# Recognizing a charged helical face on a nucleotidyltransferase domain

A surface that mixes charged and nonpolar groups poses a double problem: a binder must cover the hydrocarbon while leaving nearby polar groups with either water or a new partner. The site considered here, on a polymerase beta nucleotidyltransferase domain-containing protein from Bacillota, is of this kind, with a largely acidic helix lying beside strand and loop segments.

Target sequence: MDKELLDRFKAFLIKKDNIVFAYVFGSFVSGTQTKDSDVDFAVYLSKVDIDAAEYLGMKVELMDIAKRDVDIVILNSANPLVKNEIFGSGVRLFSKDEELESDFIVKSLFEYEDMKKYYKLSYDTMIERLRKEVSDNG

The starting design is a helical minibinder of 86 residues: MADEEELERKVDEFEDAFESFYKAFRRKYGTRDKEIFKRLLRKGVKIYFRYQDYVYTDNDPSLEEKIEAIKELTEQIEELEDELSR

Computed backbone of the complex, before any changes:
């Protein structure tokens, strides 16, 4: 993983007053990236109403640093599956408030475990229904 | 002697200890008071933050300082797992 590139991402993003903490994740950090792969960023905002011009400006500057397209996930409203990927395999660029960050991570992990429990129940229900269909026809 | 091989071993030891802690957490999820699990998981996350400071960022501690810090963090996560298991 390119530490010099990560430092450039950090130096740019840490200057944004509205960003409390930031991660990079996806194929860039997992080592599965290609030259055409996007770089995936995740940011937690102190104010969730980000101006479209500010968002686009961040994207343009990160694209210039990365020399490829980028995606920026707003952690404040991300679904539990995406947050689990980010916190499970992502790399932290910086944090301005570790208490807020740890609280958010813990909450996200609990949401993921609850979601996983729900999907397991749904899967088990589907499998039980399929077993009944086989038994009734056989 | 503090060298890269020893650092790699200590990194592996920490990652194993953290995985063990998180596996124990997942196994016990839903069996105890949710606030107790929040407190313990938060402590684990903060220990992992300190570990990342030594491994992933270019903060300039010596190789010897990194090895010792990671060793102490491994002990902390192991103690946390013991608390979780009570």
């Amino acid at each position: 993983m390119d530490k010099e590139l990560l430092d450039r991402f950090k130096a740019f993003l840490i200057k944004k007053d509205n960003i409390v903490f930031a991660y990079v994740f996806g194929s860039f950090v997992s080592g599965t990236q290609t030259k055409d792969s996007d770089v995936d960023f995740a940011v937690y905002l102190s104010k969730v109403d980000i101006d479209a011009a500010e968002y686009l400006g961040m994207k343009v500057e990160l694209m210039d640093i990365a020399k490829r397209d980028v995606d920026i996930v707003i952690l404040n409203s991300a679904n539990p599956l995406v947050k689990n990927e980010i916190f499970g395999s992502g790399v932290r660029l910086f944090s301005k408030d570790e208490e807020l960050e740890s609280d958010f991570i813990v909450k996200s992990l609990f949401e993921y475990e609850d979601m996983k429990k729900y999907y397991k129940l749904s899967y088990d229900t589907m499998i039980e229904r399929l077993r009944k269909e086989v038994s009734d026809n056989g | 002697m503090a060298d890269e091989e020893e650092l790699e071993r200590k990194v592996d030891e920490f990652e194993d200890a953290f995985e063990s802690f998180y596996k124990a957490f997942r196994r016990k999820y839903g069996t105890r008071d949710k606030e107790i699990f929040k407190r313990l998981l938060r402590k684990g996350v903060k220990i992992y933050f300190r570990y990342q400071d030594y491994v992933y960022t270019d903060n300039d501690p010596s190789l010897e300082e990194k090895i010792e810090a990671i060793k102490e963090l491994t002990e902390q996560i192991e103690e946390l797992e013991d608390e979780l298991s009570r």

Every structure here is predicted, and binding is inferred from those models without any measurement.

At the start, the binder's second helix runs along the target from Arg92 and Glu98 to Phe110, while its first helix and the following loop meet target Phe110, Glu113 and Asp114. Each round mutates the parent, meaning the best design so far, and is judged against it.

## Round 1: Lys23Ala and Lys38Arg

Together, Lys23Ala and Lys38Arg are predicted to stabilize the complex. Binder position 23, in the first helix, has no persistent contact before or after. In the second helix, Lys38 lies against target Val106 and Phe110, whereas arginine in this model touches only Phe110. The gains appear nearby: binder Phe37 reaches target Phe110, and binder Arg42 forms a salt bridge with target Glu99 and a hydrogen bond to its backbone. The benefit may be indirect and cannot be assigned to either mutation. Both are carried forward.

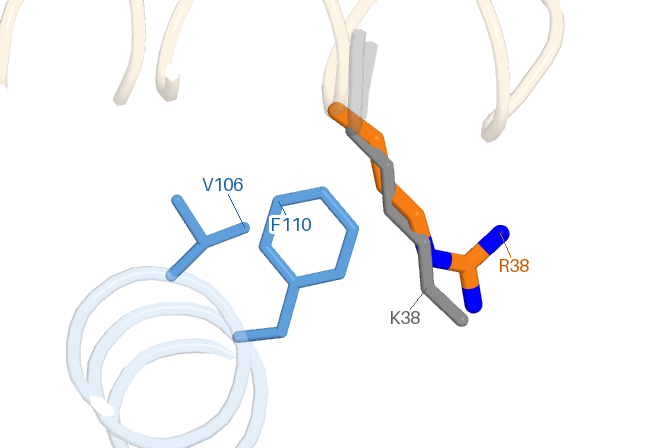
Lys38Arg beside target Val106 and Phe110, with the old side chain in gray, the new one in orange and target residues in blue. Dashes in these pictures mark polar contacts in a single prediction; a bond that most other predictions lack is treated as absent in the text.

## Round 2: Arg42Lys

With Arg42Lys, the design is predicted to bind much more tightly and becomes the parent. Either side chain forms salt bridges from the second helix to target Glu99 and Asp103. Lysine gives up arginine's hydrogen bonds to target Ser102 and the Glu99 backbone, along with its contact with Val106, and simply rests against Ser102. The compact ammonium group may fit better between the carboxylates, although the contacts alone do not explain so large a gain.

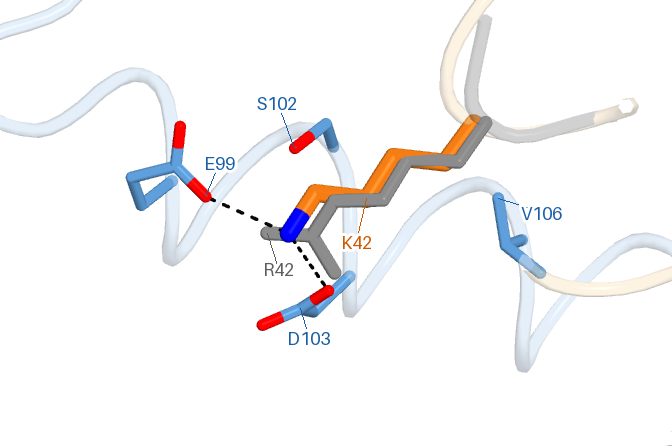
Arg42Lys with target Glu99, Ser102, Asp103 and Val106.

## Round 3: Phe49Tyr and Arg50Lys

The pair Phe49Tyr and Arg50Lys is predicted to destabilize the complex greatly, so the parent stands. Binder Phe49, in the second helix, sits among target Arg92, Glu98, Glu101, Ser102 and Ile105. Tyrosine adds a hydrogen bond to Glu101 but leaves Glu98 and Ser102. Binder Lys50 loses arginine's salt bridge to target Glu98, as well as its proximity to the like charge of Arg92, and binder Phe37 parts from target Phe110. Either mutation could be responsible.

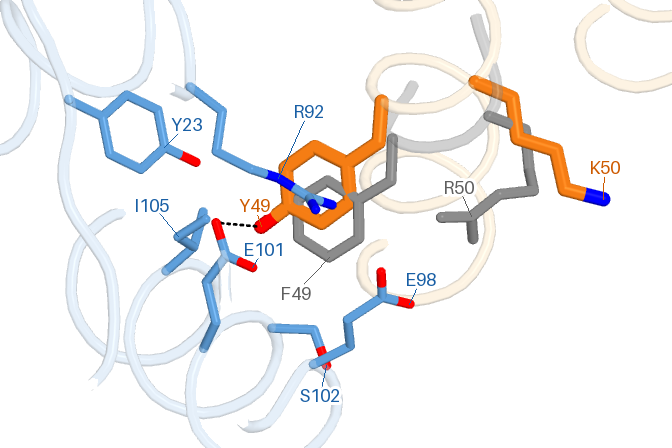
Phe49Tyr and Arg50Lys with target Tyr23, Arg92, Glu98, Glu101, Ser102 and Ile105.

## Round 4: Gly30Asp and Phe49Tyr

Combining Gly30Asp with Phe49Tyr leaves predicted stability essentially unchanged, and neither is kept. In the binder's loop, Asp30 forms a salt bridge with target Lys117, where glycine has no steady partner. Binder Tyr49 retains target Arg92 and Ile105 and meets Tyr23, but loses Glu98, Glu101 and Ser102. The bridge from binder Arg50 to target Glu98 also disappears. A gain in the loop may be offsetting a loss around the ring.

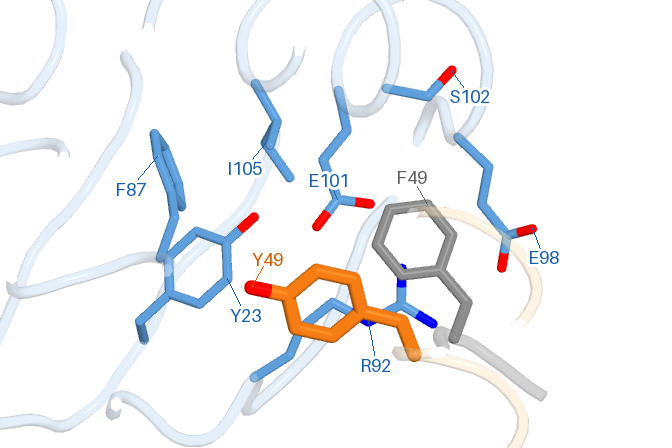
Phe49Tyr among target residues including Tyr23, Phe87, Arg92 and Ile105.

## Round 5: Arg26Tyr and Phe49Gln

A variant carrying Arg26Tyr and Phe49Gln is predicted to bind far more weakly and is set aside. In the first helix, Tyr26 maintains contact with target Glu113 and lies against Lys116, removing a positive charge from beside that lysine. Binder Gln49 touches target Arg92 and hydrogen bonds to Glu101, but lacks the ring's broad packing, including that on Ile105. Lost nonpolar burial is a plausible cause, though the mutations are not separated.

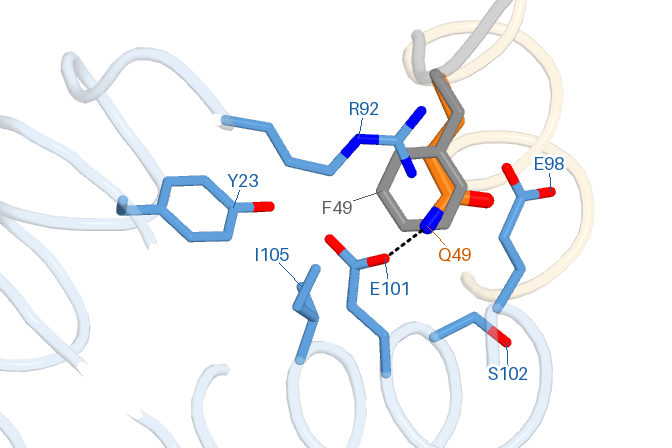
Phe49Gln with target Tyr23, Arg92, Glu98, Glu101, Ser102 and Ile105.

## Round 6: Leu41Glu and Lys46Arg

Leu41Glu with Lys46Arg is predicted to destabilize the complex severely, and the parent is retained. No reliable bound arrangement emerges, so only the old contacts can be read. In the parent's second helix, Leu41 covers target Val106, Leu109 and Phe110, while Lys46 pairs with target Glu99. Arginine preserves the latter charge, so suspicion falls on glutamate, whose carboxylate would have to shed water against a nonpolar patch.

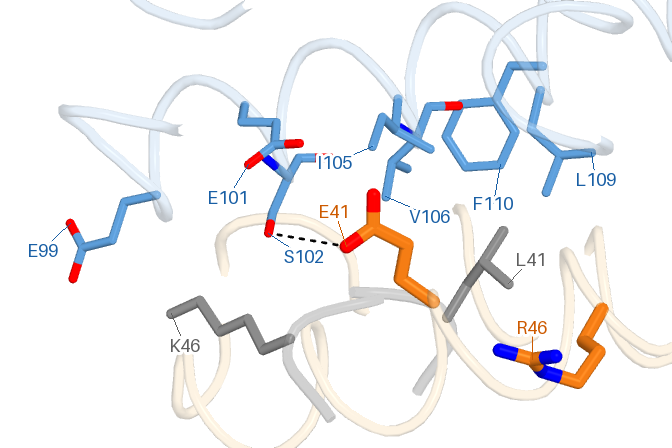
Leu41Glu and Lys46Arg with target residues including Glu99, Val106, Leu109 and Phe110.

## Round 7: Tyr29Ala and Arg38Met

After Tyr29Ala and Arg38Met, the design is predicted to bind more weakly, and both are dropped. The binder's loop residue Tyr29 lies across target Phe110, Glu113 and Asp114 and hydrogen bonds to Asp114; alanine keeps none of this. Binder Met38 touches target Val106 and Phe110, as arginine does in the current parent. Removal of the tyrosine seems the likelier cost, although losing a positive charge near an acidic helix may contribute.

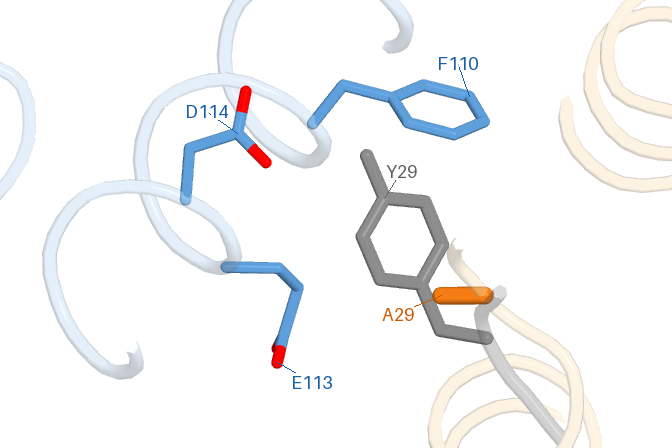
Tyr29Ala with target Phe110, Glu113 and Asp114.

## Round 8: Leu41Lys and Val55Leu

Introducing Leu41Lys and Val55Leu is predicted to destabilize the complex sharply. The variant cannot be placed on the target with confidence and is discarded. Binder Val55, late in the second helix, only grazes target Lys3, whereas binder Leu41 covers target Val106, Leu109 and Phe110. Taken with round 6, this suggests that the patch resists charge of either sign, even within an acidic helix.

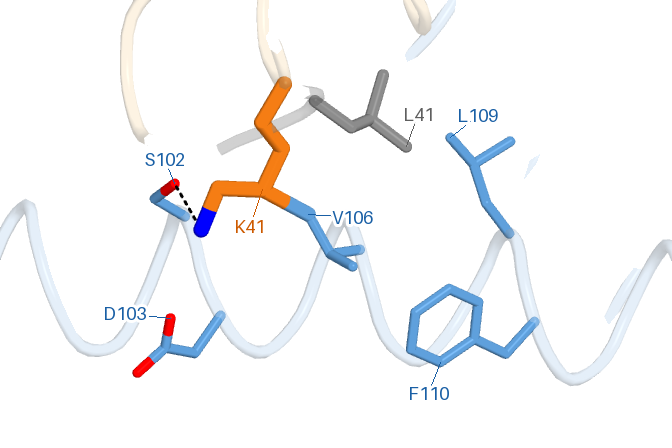
Leu41Lys with target Ser102, Asp103, Val106, Leu109 and Phe110.

## Round 9: Arg26Lys and Val45Ser

The design with Arg26Lys and Val45Ser is predicted to bind much more weakly than the parent, which remains in place. Binder Arg26 lies against target Glu113, and binder Val45, midway along the second helix, against target Ser102 and Ile105. Neither replacement holds a steady contact, and binder Arg50 loses its bridge to target Glu98. Small, polar serine probably covers Ile105 poorly, but its share of the loss is not isolated.

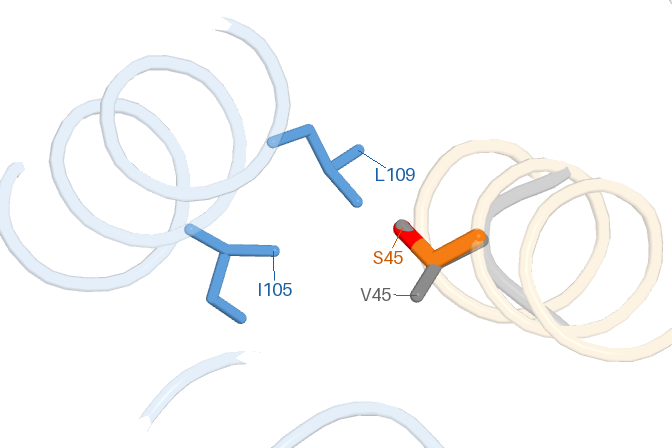
Val45Ser near target Ile105 and Leu109, with the old binder superimposed on the new pose.

## Round 10: Phe49Tyr

On its own, Phe49Tyr is predicted to destabilize the complex strongly and is rejected. The ring still meets target Arg92, Glu101 and Ile105, and gains hydrogen bonds to Glu101 and the Ser102 backbone, but no longer packs against Glu98 or Ser102. Those bonds apparently fail to repay the cost of desolvating and accommodating a hydroxyl. Since round 4 uses the same parent, its neutral outcome now points to compensation by binder Asp30.

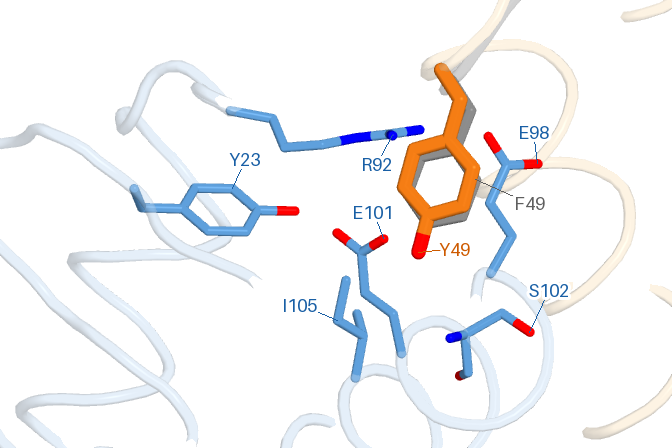
Phe49Tyr with target Tyr23, Arg92, Glu98, Glu101, Ser102 and Ile105.

## Round 11: Lys34Tyr and Phe37Trp

With Lys34Tyr and Phe37Trp, early in the second helix, the design is predicted to bind more weakly, so neither is adopted. Both original side chains rest on target Phe110. Tyrosine preserves that contact, but tryptophan only brushes the ring. Extra aromatic bulk thus finds no new partner, and the indole may fit awkwardly, though loss of the lysine's charge could also matter.

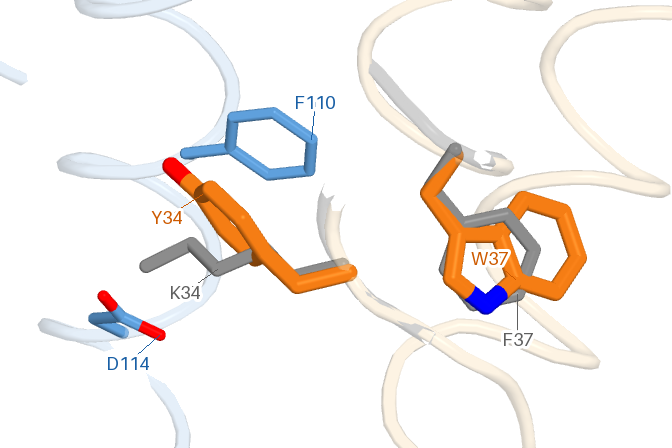
Lys34Tyr and Phe37Trp with target Phe110 and Asp114.

## Round 12: Lys42Ala and Arg50His

Lys42Ala and Arg50His are together predicted to destabilize the complex greatly, leaving no dependable binding geometry, and the parent stays. Binder Lys42 normally bridges target Glu99 and Asp103, while binder Arg50 pairs with target Glu98. Alanine is uncharged and histidine mostly so at neutral pH. The second helix therefore probably loses much of its electrostatic match to this acidic stretch.

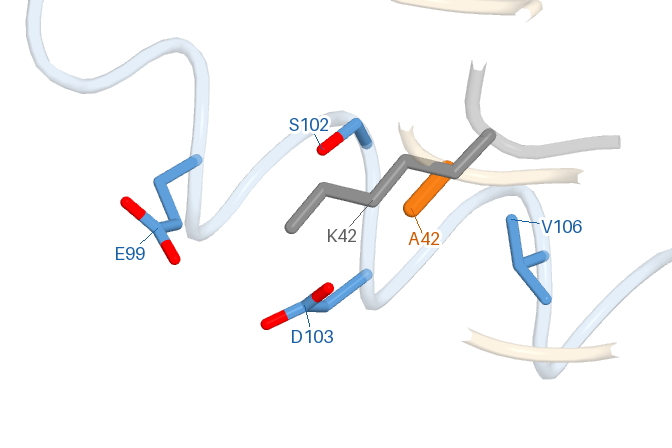
Lys42Ala with target Glu99, Ser102, Asp103 and Val106.

## Round 13: Arg26Ser and Thr57Phe

A variant carrying Arg26Ser and Thr57Phe is predicted to bind more tightly and becomes the parent. Binder Ser26 hydrogen bonds to target Glu113 and Lys116, replacing an arginine whose charge sits close to that lysine. At the end of the second helix, where threonine has no lasting contact, Phe57 settles against target Leu6, Val91, Arg92 and Leu93. Binder Gln52 also gains hydrogen bonds to the backbone of target Gly90 and Arg92. Relief of repulsion and new nonpolar burial may both contribute.

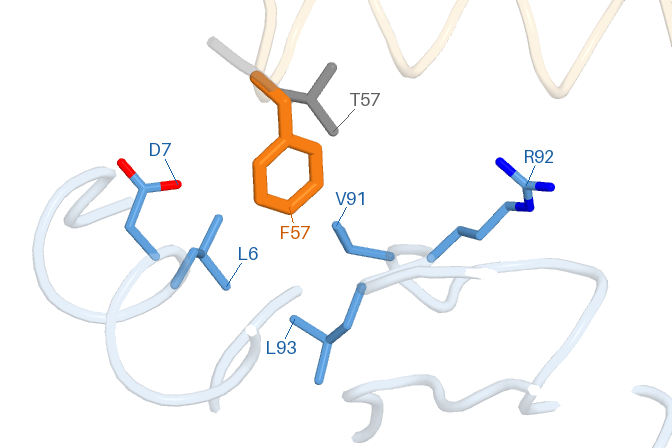
Thr57Phe with target Leu6, Asp7, Val91, Arg92 and Leu93.

## Round 14: Ile47Ala and Tyr48Lys

The pair Ile47Ala and Tyr48Lys is predicted to stabilize the complex, and both mutations pass into the parent. Neither original second-helix residue engages the target steadily, nor does the new alanine. Binder Lys48, however, hydrogen bonds to the backbone of target Phe87 and Gly88, and binder Phe57 adds contact with target Lys10. Carbonyls at the end of a helix are natural partners for an ammonium group, which may explain the gain, although the alanine's part is unresolved.

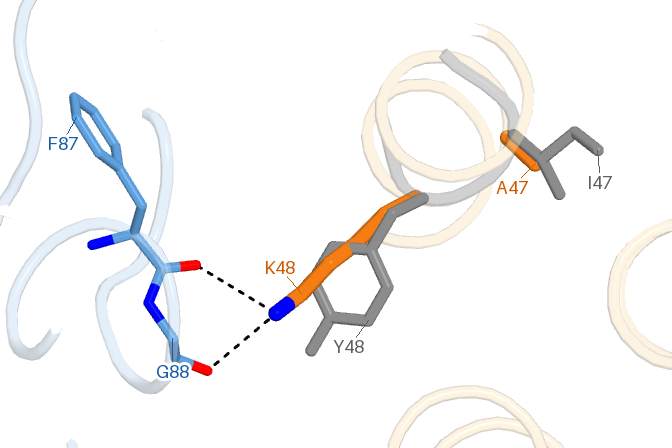
Tyr48Lys and Ile47Ala with target Phe87 and Gly88.

## Round 15: Phe37Met and Leu41Asp

After Phe37Met and Leu41Asp, the design is predicted to bind far more weakly. It has no well-defined position on the target and is not kept. In this parent, binder Phe37 touches target Phe110, and binder Leu41 covers target Val106 and Leu109. Aspartate would again bring a charge against hydrocarbon, consistent with rounds 6 and 8, though each case includes a second mutation.

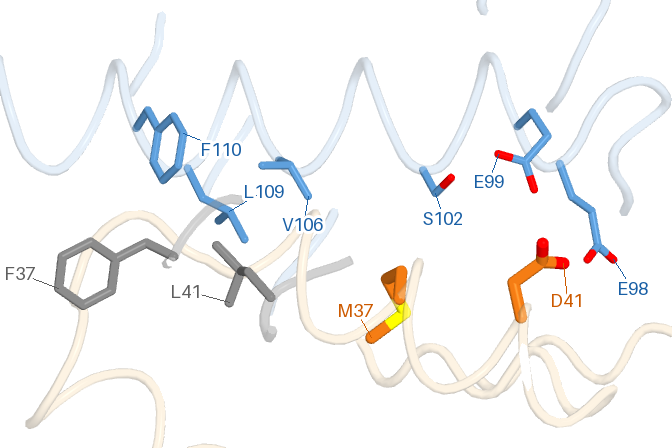
Leu41Asp and Phe37Met overlaid on the parent's pose, with target residues including Val106, Leu109 and Phe110.

## Round 16: Phe37Leu

Phe37Leu is predicted to leave binding about the same, and the parent keeps phenylalanine. Leucine only skims target Phe110, against which the original ring packs. That contact appears dispensable, perhaps because binder Phe25, Tyr29, Lys34 and Arg38 also surround the target ring.

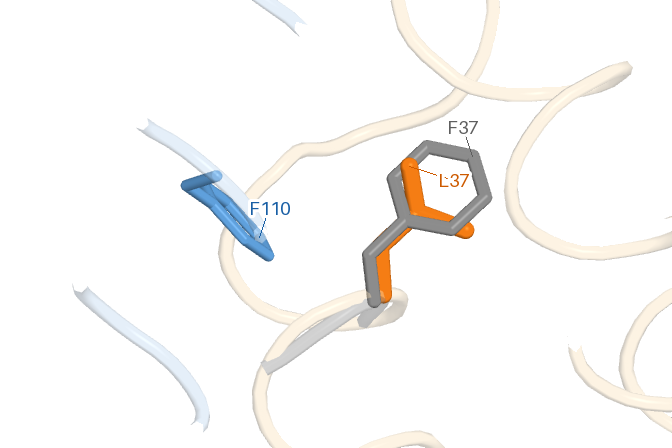
Phe37Leu beside target Phe110.

## Round 17: Gln52Ile

The single mutation Gln52Ile is predicted to destabilize the complex severely and is rejected, with no trustworthy bound model. Binder Gln52 reaches from the second helix to hydrogen bond with the backbone of target Gly90 and Arg92. Isoleucine's side chain can neither donate nor accept such bonds, and would presumably leave those backbone groups covered but unsatisfied.

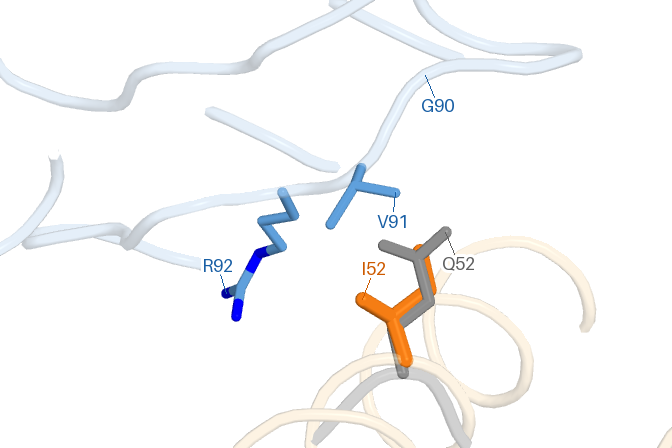
Gln52Ile overlaid on the parent's pose, with target Gly90, Val91 and Arg92.

## Round 18: Leu41Trp and Phe49Tyr

With Leu41Trp and Phe49Tyr, the design is predicted to bind much more weakly, and the parent stands. Binder Trp41 covers target Val106 and Leu109 as leucine does. Binder Tyr49 hydrogen bonds to target Tyr23 and keeps Arg92 and Ile105, but leaves Glu101 and Ser102. Binder Tyr22 also switches its hydrogen bond from target Glu113 to Asn84, suggesting a wider rearrangement. Given round 10, Phe49Tyr could account for the loss, so the effect of tryptophan remains uncertain.

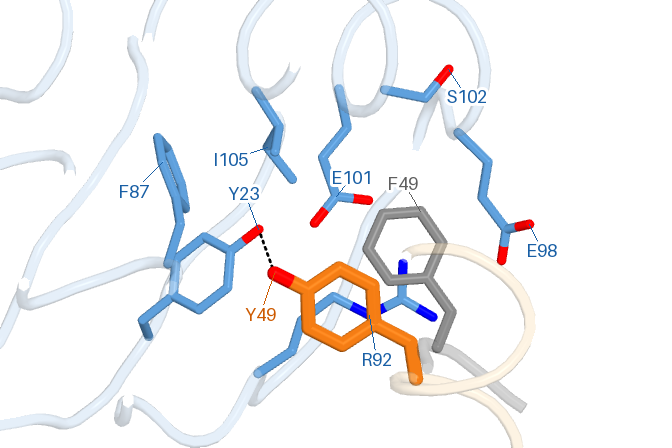
Phe49Tyr among target residues including Tyr23, Arg92, Glu101 and Ile105.

## Round 19: Lys48Glu and Phe49Tyr

Combining Lys48Glu with Phe49Tyr is predicted to destabilize the complex greatly. No convincing docked arrangement results, and neither mutation is kept. Glutamate cannot replace lysine as a hydrogen-bond donor to the backbone of target Phe87 and Gly88. Tyrosine meanwhile brings its hydroxyl back to the position that faces target Arg92, Glu101, Ser102 and Ile105 in the parent. Both changes plausibly carry a cost.

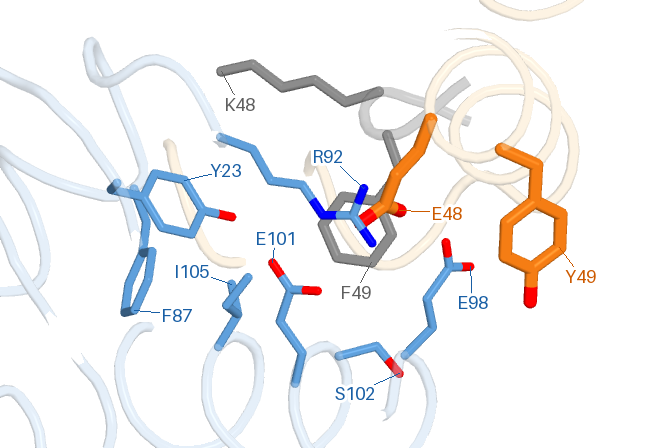
Phe49Tyr and Lys48Glu overlaid on the parent's pose, with target residues including Phe87, Arg92, Glu101 and Ile105.

## What the target asks of a binder

The best design is that of round 14, which is predicted to bind far more tightly than the start and has a confidently modelled interface. It carries Lys23Ala, Arg26Ser, Lys38Arg, Arg42Lys, Ile47Ala, Tyr48Lys and Thr57Phe.

Final sequence: MADEEELERKVDEFEDAFESFYAAFSRKYGTRDKEIFRRLLKKGVKAKFRYQDYVYFDNDPSLEEKIEAIKELTEQIEELEDELSR

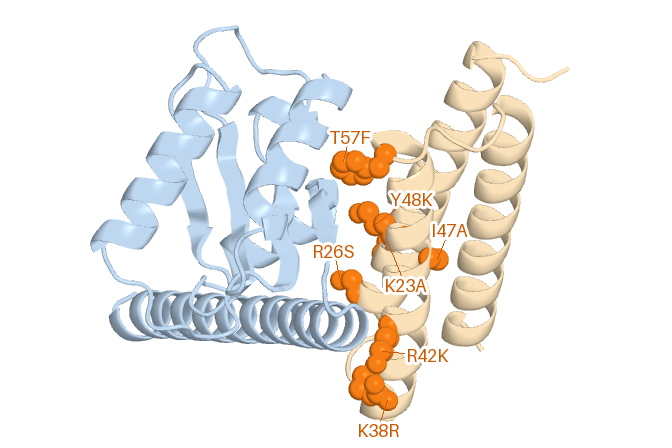
The final complex, with the target in pale blue, the binder in pale orange and side chains that differ from the start as orange spheres.

The predictions favor a nonpolar ridge of binder Leu41, Val45 and Phe49 against target Ile105, Val106 and Leu109, extended by binder Phe57 onto target Leu6 and Leu93. Alongside it, they favor positive charges at binder positions 42, 46 and 50, facing target Glu98, Glu99 and Asp103, with lysine preferred over arginine at 42. Exposed target backbone is matched by binder Lys48 and Gln52, while binder Ser26 and Tyr29 supply hydrogen bonds around target Glu113, Asp114 and Lys116.

Single mutations support the choices at binder positions 42, 49 and 52 most directly, and show that position 37 tolerates leucine; the rest is inferred from paired mutations and contacts. On that evidence, the predictions favor binders that avoid charge at 41, polar replacements at 45 and 49, truncation of Tyr29, removal of the positive charges facing the acidic stretch, and side chains at 48 or 52 that cannot donate hydrogen bonds to the target backbone.